# Edits to a nanobody designed against a DUF960 domain-containing protein

A tryptophan, set in a helical stretch rich in aspartate and glutamate, is the most distinctive residue of the site considered here. The target was a DUF960 domain-containing protein from Neobacillus, possibly a single domain of it, and the binder was a nanobody (VHH). All structures and binding effects described here were computed, not measured.

Target sequence: MFEKEKNRFVTRSVDSEVPIEIQVLIWDFIDELKEKRQSEMDYLQVFQLTIQDGVQVIINTQEEPLKEDCIKVTVPKNKMLSTRIWVMDDGNYSTMLFPSDY

Starting nanobody: QVQLVESGGGLVQAGGSLRLSCAASGSYFSSFDRGWYRQAPGKQRDFLAVINLFGEPDYADSVKGRFTISRDNAKNTAYLQMNSLKVEDTAVYYCAALRYTSTGTIYWGQGTQVTVSS

Folding the sequences together gives this model.
């Protein structure tokens, strides 16, 4: 699941609204989680982006098995996001999308 | 495997300049903060500079104004431009990739020697 060798896509809305640096960060976070979770990686990865004390917080969750991981990154004030992003693997490719794009 | 590889070290006269490079293999560490540290013989490893994925830098007071950190995200490479070098800058220079997680992992390069002669 989420193989680097597979095509990775973002929806038009994600591409227009999410800075490319944050898109790259989410893909990198996926790669790290894959290595950590291995066969326990779920096909739907949820990323809750919040701003806490002037820092971008990114909380990843998956439902089955239930897992949670968190990173904090410095982001320019005008590029910080408060939103939810999904990354879904469908067997052929992986897509980064907003829940509303589904 | 994923590694950080420093280059550009060597011998330079006081007042001279050097540019250090730190390449990461493939796409690894592309979203990490990238940093430079140094360690002189018998001393602790000292922070010099860090740059976030958006290119915003921060510097130790001791090198501010003389050293400039930058990154090229397309090449997955960070740089340290060192100007107005002093004998006191003689050290092994280490690049680092940093992320603030619950585990707090820092990834280190092998180091490159910088020697400043008077």
């Amino acid at each position: 699941m989420f193989e680097k060798e597979k095509n990775r896509f973002v929806t038009r809305s994600v591409d227009s609204e999410v800075p490319i640096e944050i898109q790259v960060l989410i893909w990198d976070f996926i790669d790290e989680l894959k290595e950590k979770r291995q066969s326990e990686m779920d096909y739907l990865q949820v990323f809750q982006l919040t701003i806490q004390d002037g820092v971008q917080v990114i909380i990843n969750t998956q439902e089955e098995p239930l897992k949670e991981d968190c990173i904090k990154v410095t982001v320019p004030k005008n590029k910080m996001l408060s939103t939810r992003i999904w990354v879904m693997d469908d067997g052929n490719y992986s897509t980064m999308l907003f829940p509303s794009d589904y | 495997q994923v590694q950080l590889v420093e280059s550009g070290g060597g011998l330079v006269q006081a007042g001279g300049s050097l540019r250090l490079s730190c390449a990461a293999s493939g796409s690894y560490f592309s979203s990490f903060d990238r940093g430079w540290y140094r360690q002189a013989p018998g001393k602790q490893r000292d922070f010099l500079a860090v740059i976030n994925l958006f290119g915003e830098p921060d510097y130790a007071d001791s090198v501010k104004g003389r050293f400039t950190i930058s990154r090229d995200n397309a090449k997955n490479t960070a740089y340290l431009q060192m100007n107005s070098l002093k004998v006191e800058d003689t050290a092994v220079y280490y690049c680092a990739a940093l992320r603030y997680t619950s585990t707090g992992t820092i990834y280190w390069g092998q180091g490159t020697q910088v020697t400043v002669s008077s």

Numbering is sequential along each chain and follows no antibody scheme. In the starting model, the binder's CDR1 lay against the target helix carrying L25, W27 and D28. CDR2 covered target P19, E21 and I22 and the loop from T74 to K79, while CDR3 met target E32 and the strand residues I71 and K72. Each edit was made in the binder, on the best design so far.

## S31N

S31N was predicted to weaken binding greatly. In CDR1, S31 had packed against target L25 and D28, hydrogen bonding to D28 through both backbone and side chain. With asparagine, no reliable complex could be modelled. The longer amide probably did not fit where a small hydroxyl sat close against the helix. The edit was dropped.

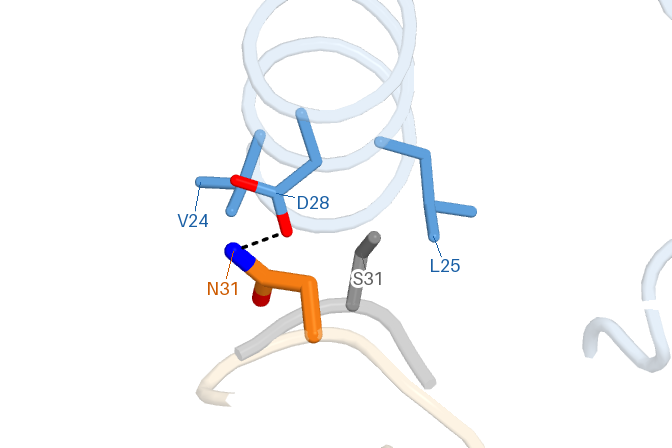
S31N beside target V24, L25 and D28, with the old side chain in gray, the new one in orange and target residues in blue. Throughout, dashed lines are the polar contacts of just the one model drawn; only those that persist from model to model count as bonds in the text.

## E56F

The predicted affinity of the E56F variant came out far behind that of the starting design. The CDR2 glutamate had rested against target P76, whereas the phenylalanine variant had no dependable placement. Aromatic rings often pack well on proline, but here the added bulk or lost charge may have outweighed that. E56 was retained.

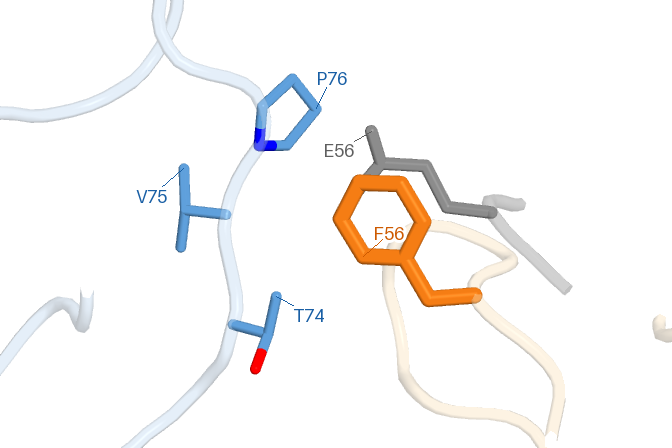
E56F with target T74, V75 and P76.

## F29S

Judged against the starting design, F29S conferred improved predicted binding. Both residues at this CDR1 position only grazed target D28, so the gains lay next door. The backbone of binder S27 formed a hydrogen bond to target K4, and binder Y28 packed against target D28 and D31. Removing a bulky ring may have let the loop settle onto the helix. F29S was carried forward.

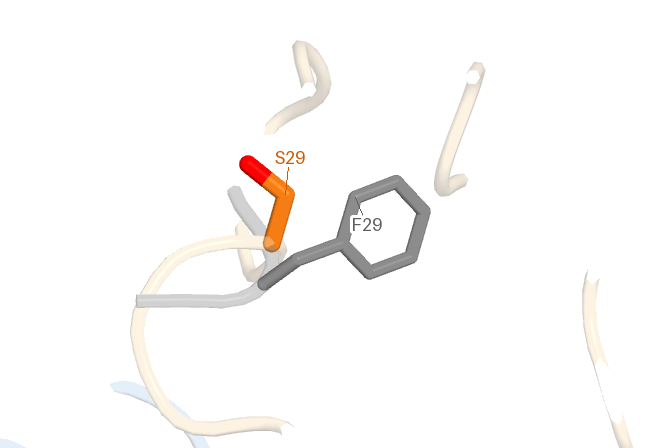
F29S, with no target residue close enough to be drawn.

## E56K

The E56K variant looked, by prediction, like a far worse binder than the best design so far. Glutamate had packed against target P76, and lysine left the docking uncertain. Reversing the charge near a loop that carries target K79 could be unfavorable, although E56 had formed no salt bridge. The edit was discarded.

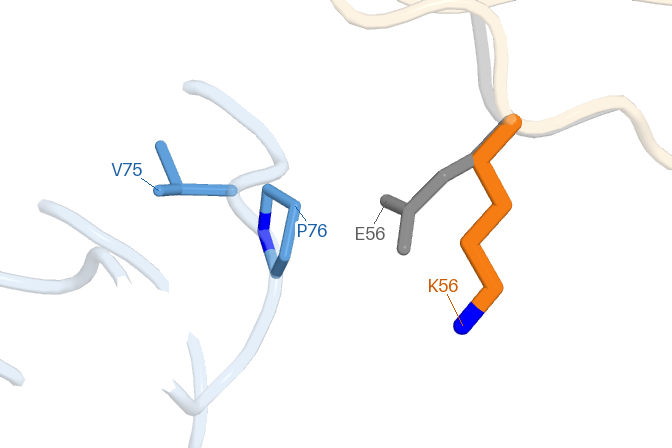
E56K laid onto the earlier design's pose, with target V75 and P76.

## Y100V

Y100V improved computed binding. Tyrosine and valine at this CDR3 position both packed against target K72 and made a backbone-to-backbone hydrogen bond with it, so the contacts did not explain the gain. Valine favors extended backbone conformations and may have suited pairing with the target strand. Y100V joined F29S in the best design so far.

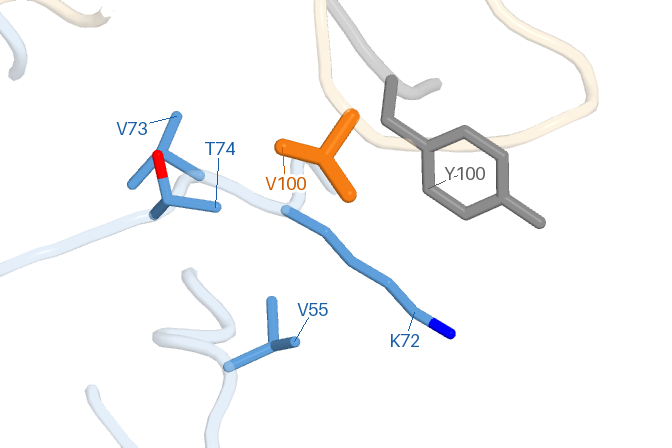
Y100V with target V55, K72, V73 and T74.

## D33E

Set against the best design so far, the D33E variant came out behind in predicted affinity. The CDR1 aspartate had scarcely reached target T74, and the longer glutamate hydrogen bonded to it. Binder Y28 also gained a hydrogen bond to target E35 and binder F54 packed on target P19, while binder S27 lost a hydrogen bond it had been making to E35. The new contacts may not have repaid the cost of confining a flexible, charged side chain. D33 was kept.

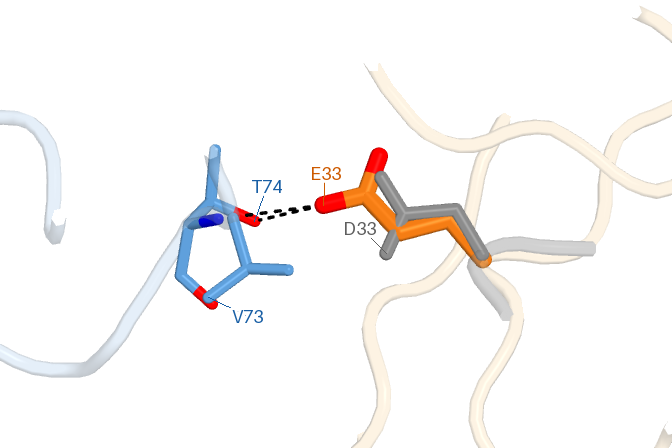
D33E with target V73 and T74.

## E56K

Made on the design that now carried Y100V, E56K conferred greatly diminished predicted binding. The glutamate's packing against target P76 again gave way to a complex that could not be modelled with confidence. The change in CDR3 had not made lysine tolerable in CDR2, and the edit was set aside.

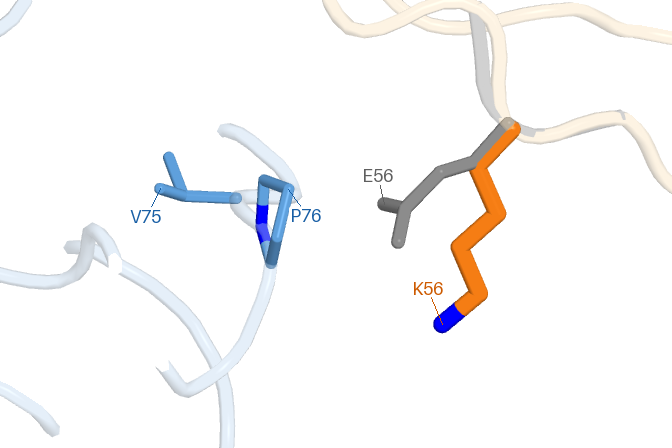
E56K superposed on the earlier design's pose, beside target V75 and P76.

## Y28F

The Y28F variant was modelled as a far worse binder than the best design so far. The CDR1 tyrosine had lain across target D28, D31, E32 and E35, and phenylalanine yielded no credible pose. Only the hydroxyl was removed. It had made no hydrogen bond to the target in the parent model, but it plausibly made the ring more compatible with this acidic surface. Y28 stayed.

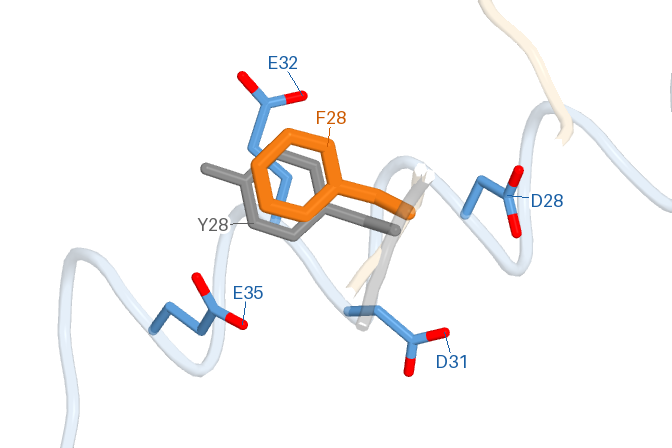
Y28F with target D28, D31, E32 and E35.

## F54W

F54W was predicted to weaken binding. In CDR2, F54 had packed between target E21 and I22 on one side and V75, P76 and K79 on the other. Tryptophan kept these contacts except that with K79. Binder N52 lost its hydrogen bond to target T74, while binder Y28 gained one to target E35. The larger ring probably fitted this largely nonpolar patch less well and disturbed its CDR2 neighbor. The edit was not kept.

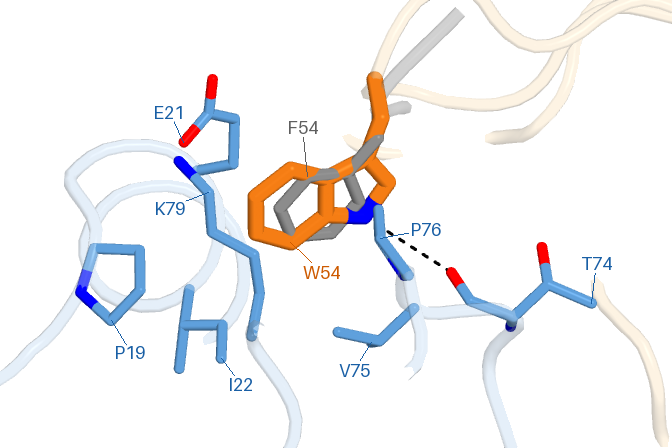
F54W among target P19, E21, I22, T74, V75, P76 and K79.

## V100N

The computed affinity of the V100N variant fell behind that of the best design so far. Asparagine preserved the packing and backbone hydrogen bond with target K72. Elsewhere, binder N52 lost its bond to target T74 and binder Y28 gained one to target E35. Tyrosine, valine and asparagine all made the same local contacts, so valine's advantage over both may have come from its preference for strand geometry. V100 was retained.

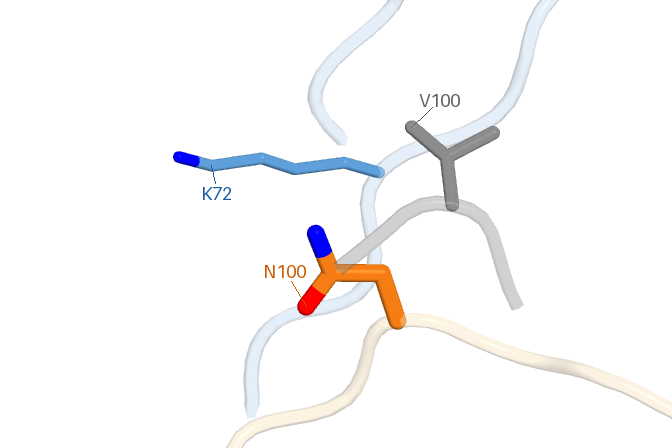
V100N with target K72, the old binder laid onto the new pose.

## S29Y

Judged against the best design so far, S29Y diminished predicted binding. Serine had only brushed target D28, whereas tyrosine packed against target D28 and D31, and the pose shifted. Binder R99 gained a salt bridge with target E35. However, the hydrogen bonds from binder Q1 and S27 to E35 were lost, as was that from the S27 backbone to target K4. Serine had now outperformed both phenylalanine and tyrosine, suggesting that a ring here kept CDR1 from seating well. S29 remained.

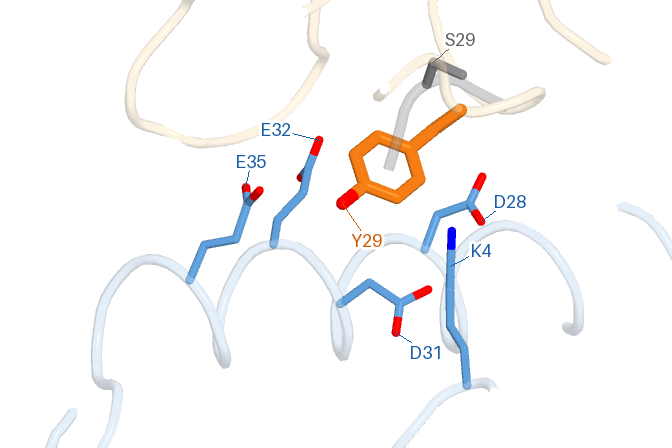
S29Y with target K4, D28, D31, E32 and E35.

## F54Y

In the prediction, the F54Y variant looked like a much poorer binder than the best design so far. Phenylalanine had nestled against target E21, I22, V75, P76 and K79, but the tyrosine variant could not be placed reliably. Its hydroxyl may have lacked room or a polar partner. Together with F54W, this suggested a site that tolerated little enlargement of the ring. F54 was kept.

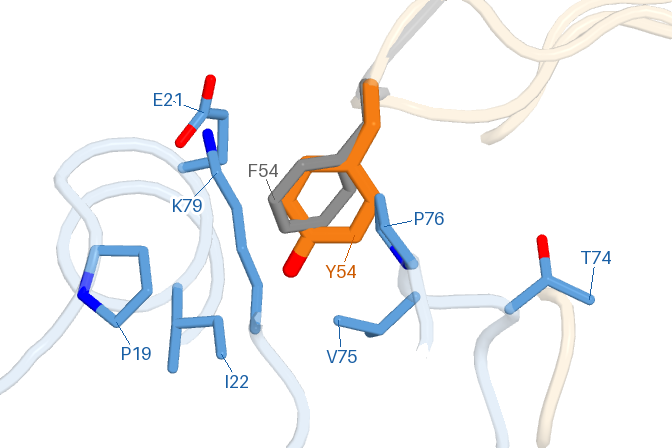
F54Y laid onto the earlier design's pose, with target P19, E21, I22, T74, V75, P76 and K79.

## N52D

N52D sharply weakened predicted binding. The CDR2 asparagine had hydrogen bonded to target T74, and with aspartate no trustworthy pose emerged. The two side chains are similar in size, but aspartate is charged and cannot donate a hydrogen bond, either of which could have accounted for the loss. The edit was dropped.

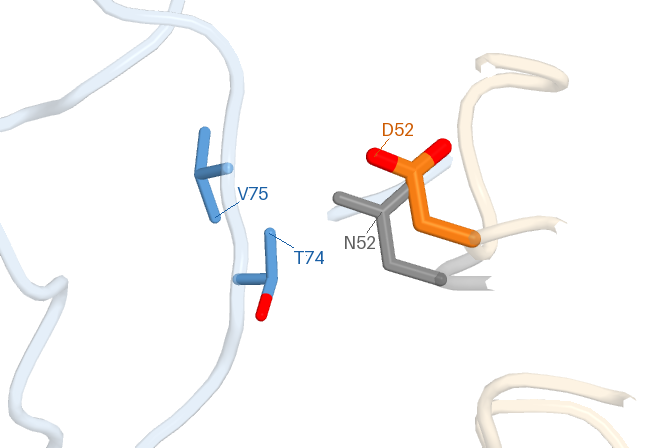
N52D with target T74 and V75.

## R99T

The modelled affinity of the R99T variant came out far behind that of the best design so far. The CDR3 arginine had packed against target I71, and threonine left the complex poorly defined. Threonine probably lacked the reach for that contact. It also removed a positive charge near the acidic helix, where R99 had formed a salt bridge with target E32 in the starting model. R99 was retained.

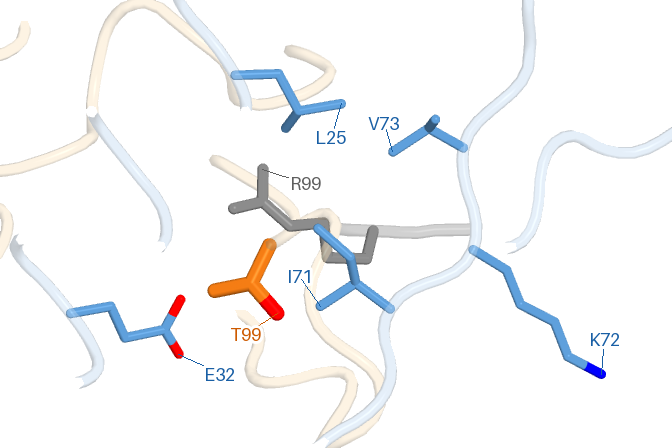
R99T superposed on the earlier design's pose, with target L25, E32, I71, K72 and V73.

## E56Y

Compared with the best design so far, E56Y greatly diminished computed binding. Glutamate had packed on target P76, and tyrosine produced no convincing complex. Phenylalanine, lysine and tyrosine all removed the negative charge and added size, so either property could have mattered. The contact with P76 alone did not explain such sensitivity. E56 stayed in place.

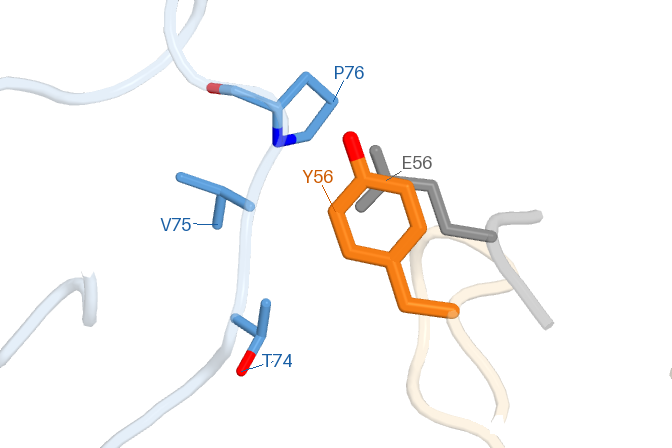
E56Y with target T74, V75 and P76.

## S30R

The S30R variant looked like a better binder, by prediction, than the best design so far. The CDR1 serine had made a backbone hydrogen bond to target D28. Arginine kept it, added a salt bridge with D28 and packed against target V24 and D28. Binder Y28 gained a hydrogen bond to target E35, while binder S27 lost its bond to E35 and binder R99 lost its packing on target I71. The new salt bridge and packing apparently outweighed these losses and the nearby like charges of target K4 and R8. S30R was carried forward.

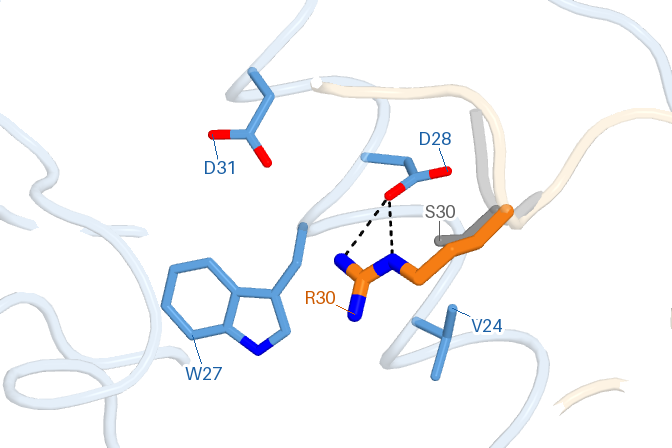
S30R with target V24, W27, D28 and D31.

## L53I

L53I had essentially no effect on predicted binding. Leucine and isoleucine at this CDR2 position both packed against target E21. Binder F54 gained contact with target P19, and binder Q1 lost its backbone hydrogen bond to target E35. The position seemed to accept either branching pattern, and L53 was left unchanged.

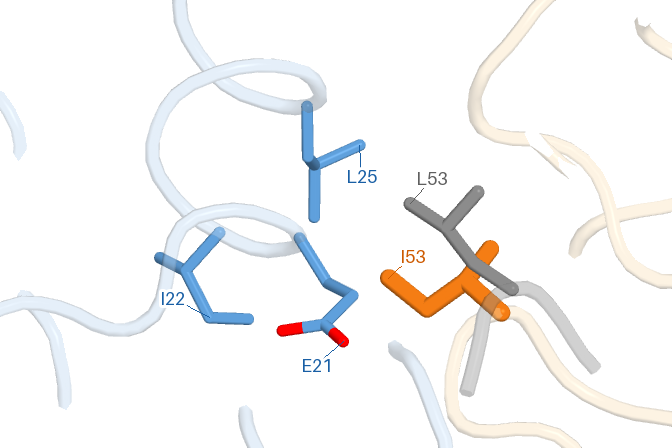
L53I with target E21, I22 and L25.

## The final design

The best design overall carried F29S, S30R and Y100V. It was predicted to bind far better than the starting nanobody, and its interface was modelled with confidence.

Final nanobody: QVQLVESGGGLVQAGGSLRLSCAASGSYSRSFDRGWYRQAPGKQRDFLAVINLFGEPDYADSVKGRFTISRDNAKNTAYLQMNSLKVEDTAVYYCAALRVTSTGTIYWGQGTQVTVSS

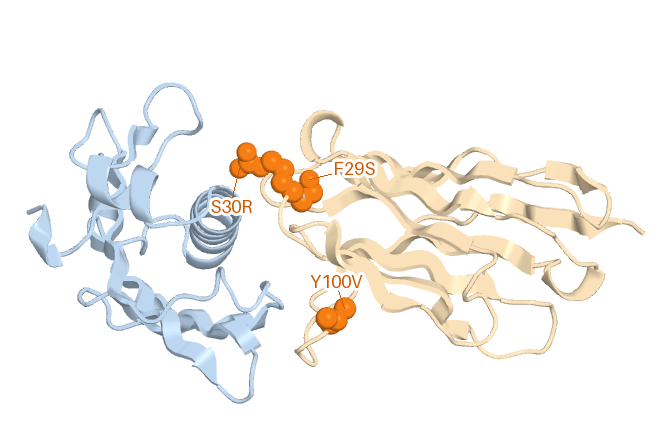
The whole final complex, with the target in pale blue, the binder in pale orange and the side chains that differ from the start as orange spheres.

## What the target wants from a binder

On the target's acidic helix, the predictions favored a CDR1 organized around D28. This meant tyrosine at binder position 28 to lie across the carboxylates, arginine at 30 for a salt bridge and packing, and a small serine at 31 for close hydrogen bonding. Serine was also preferred at 29, where it left the S27 backbone bonded to target K4.

Between target E21 and the T74 to K79 loop, the predictions favored phenylalanine at binder position 54, a neutral asparagine at 52 bonded to T74, and glutamate at 56 against P76. Leucine and isoleucine served about equally at 53. In CDR3, arginine was preferred at 99 and valine at 100, although in the final model it was binder T101 that packed on target K72.

The predictions argued against aromatic rings at binder position 29, longer side chains at 31 and 33, and loss of the hydroxyl at 28. They also disfavored aspartate at 52, a larger ring at 54, aromatic residues or lysine at 56, threonine at 99 and asparagine at 100. Added contacts were not enough in themselves: D33E and S29Y each touched the target more closely, yet both were predicted to bind less well.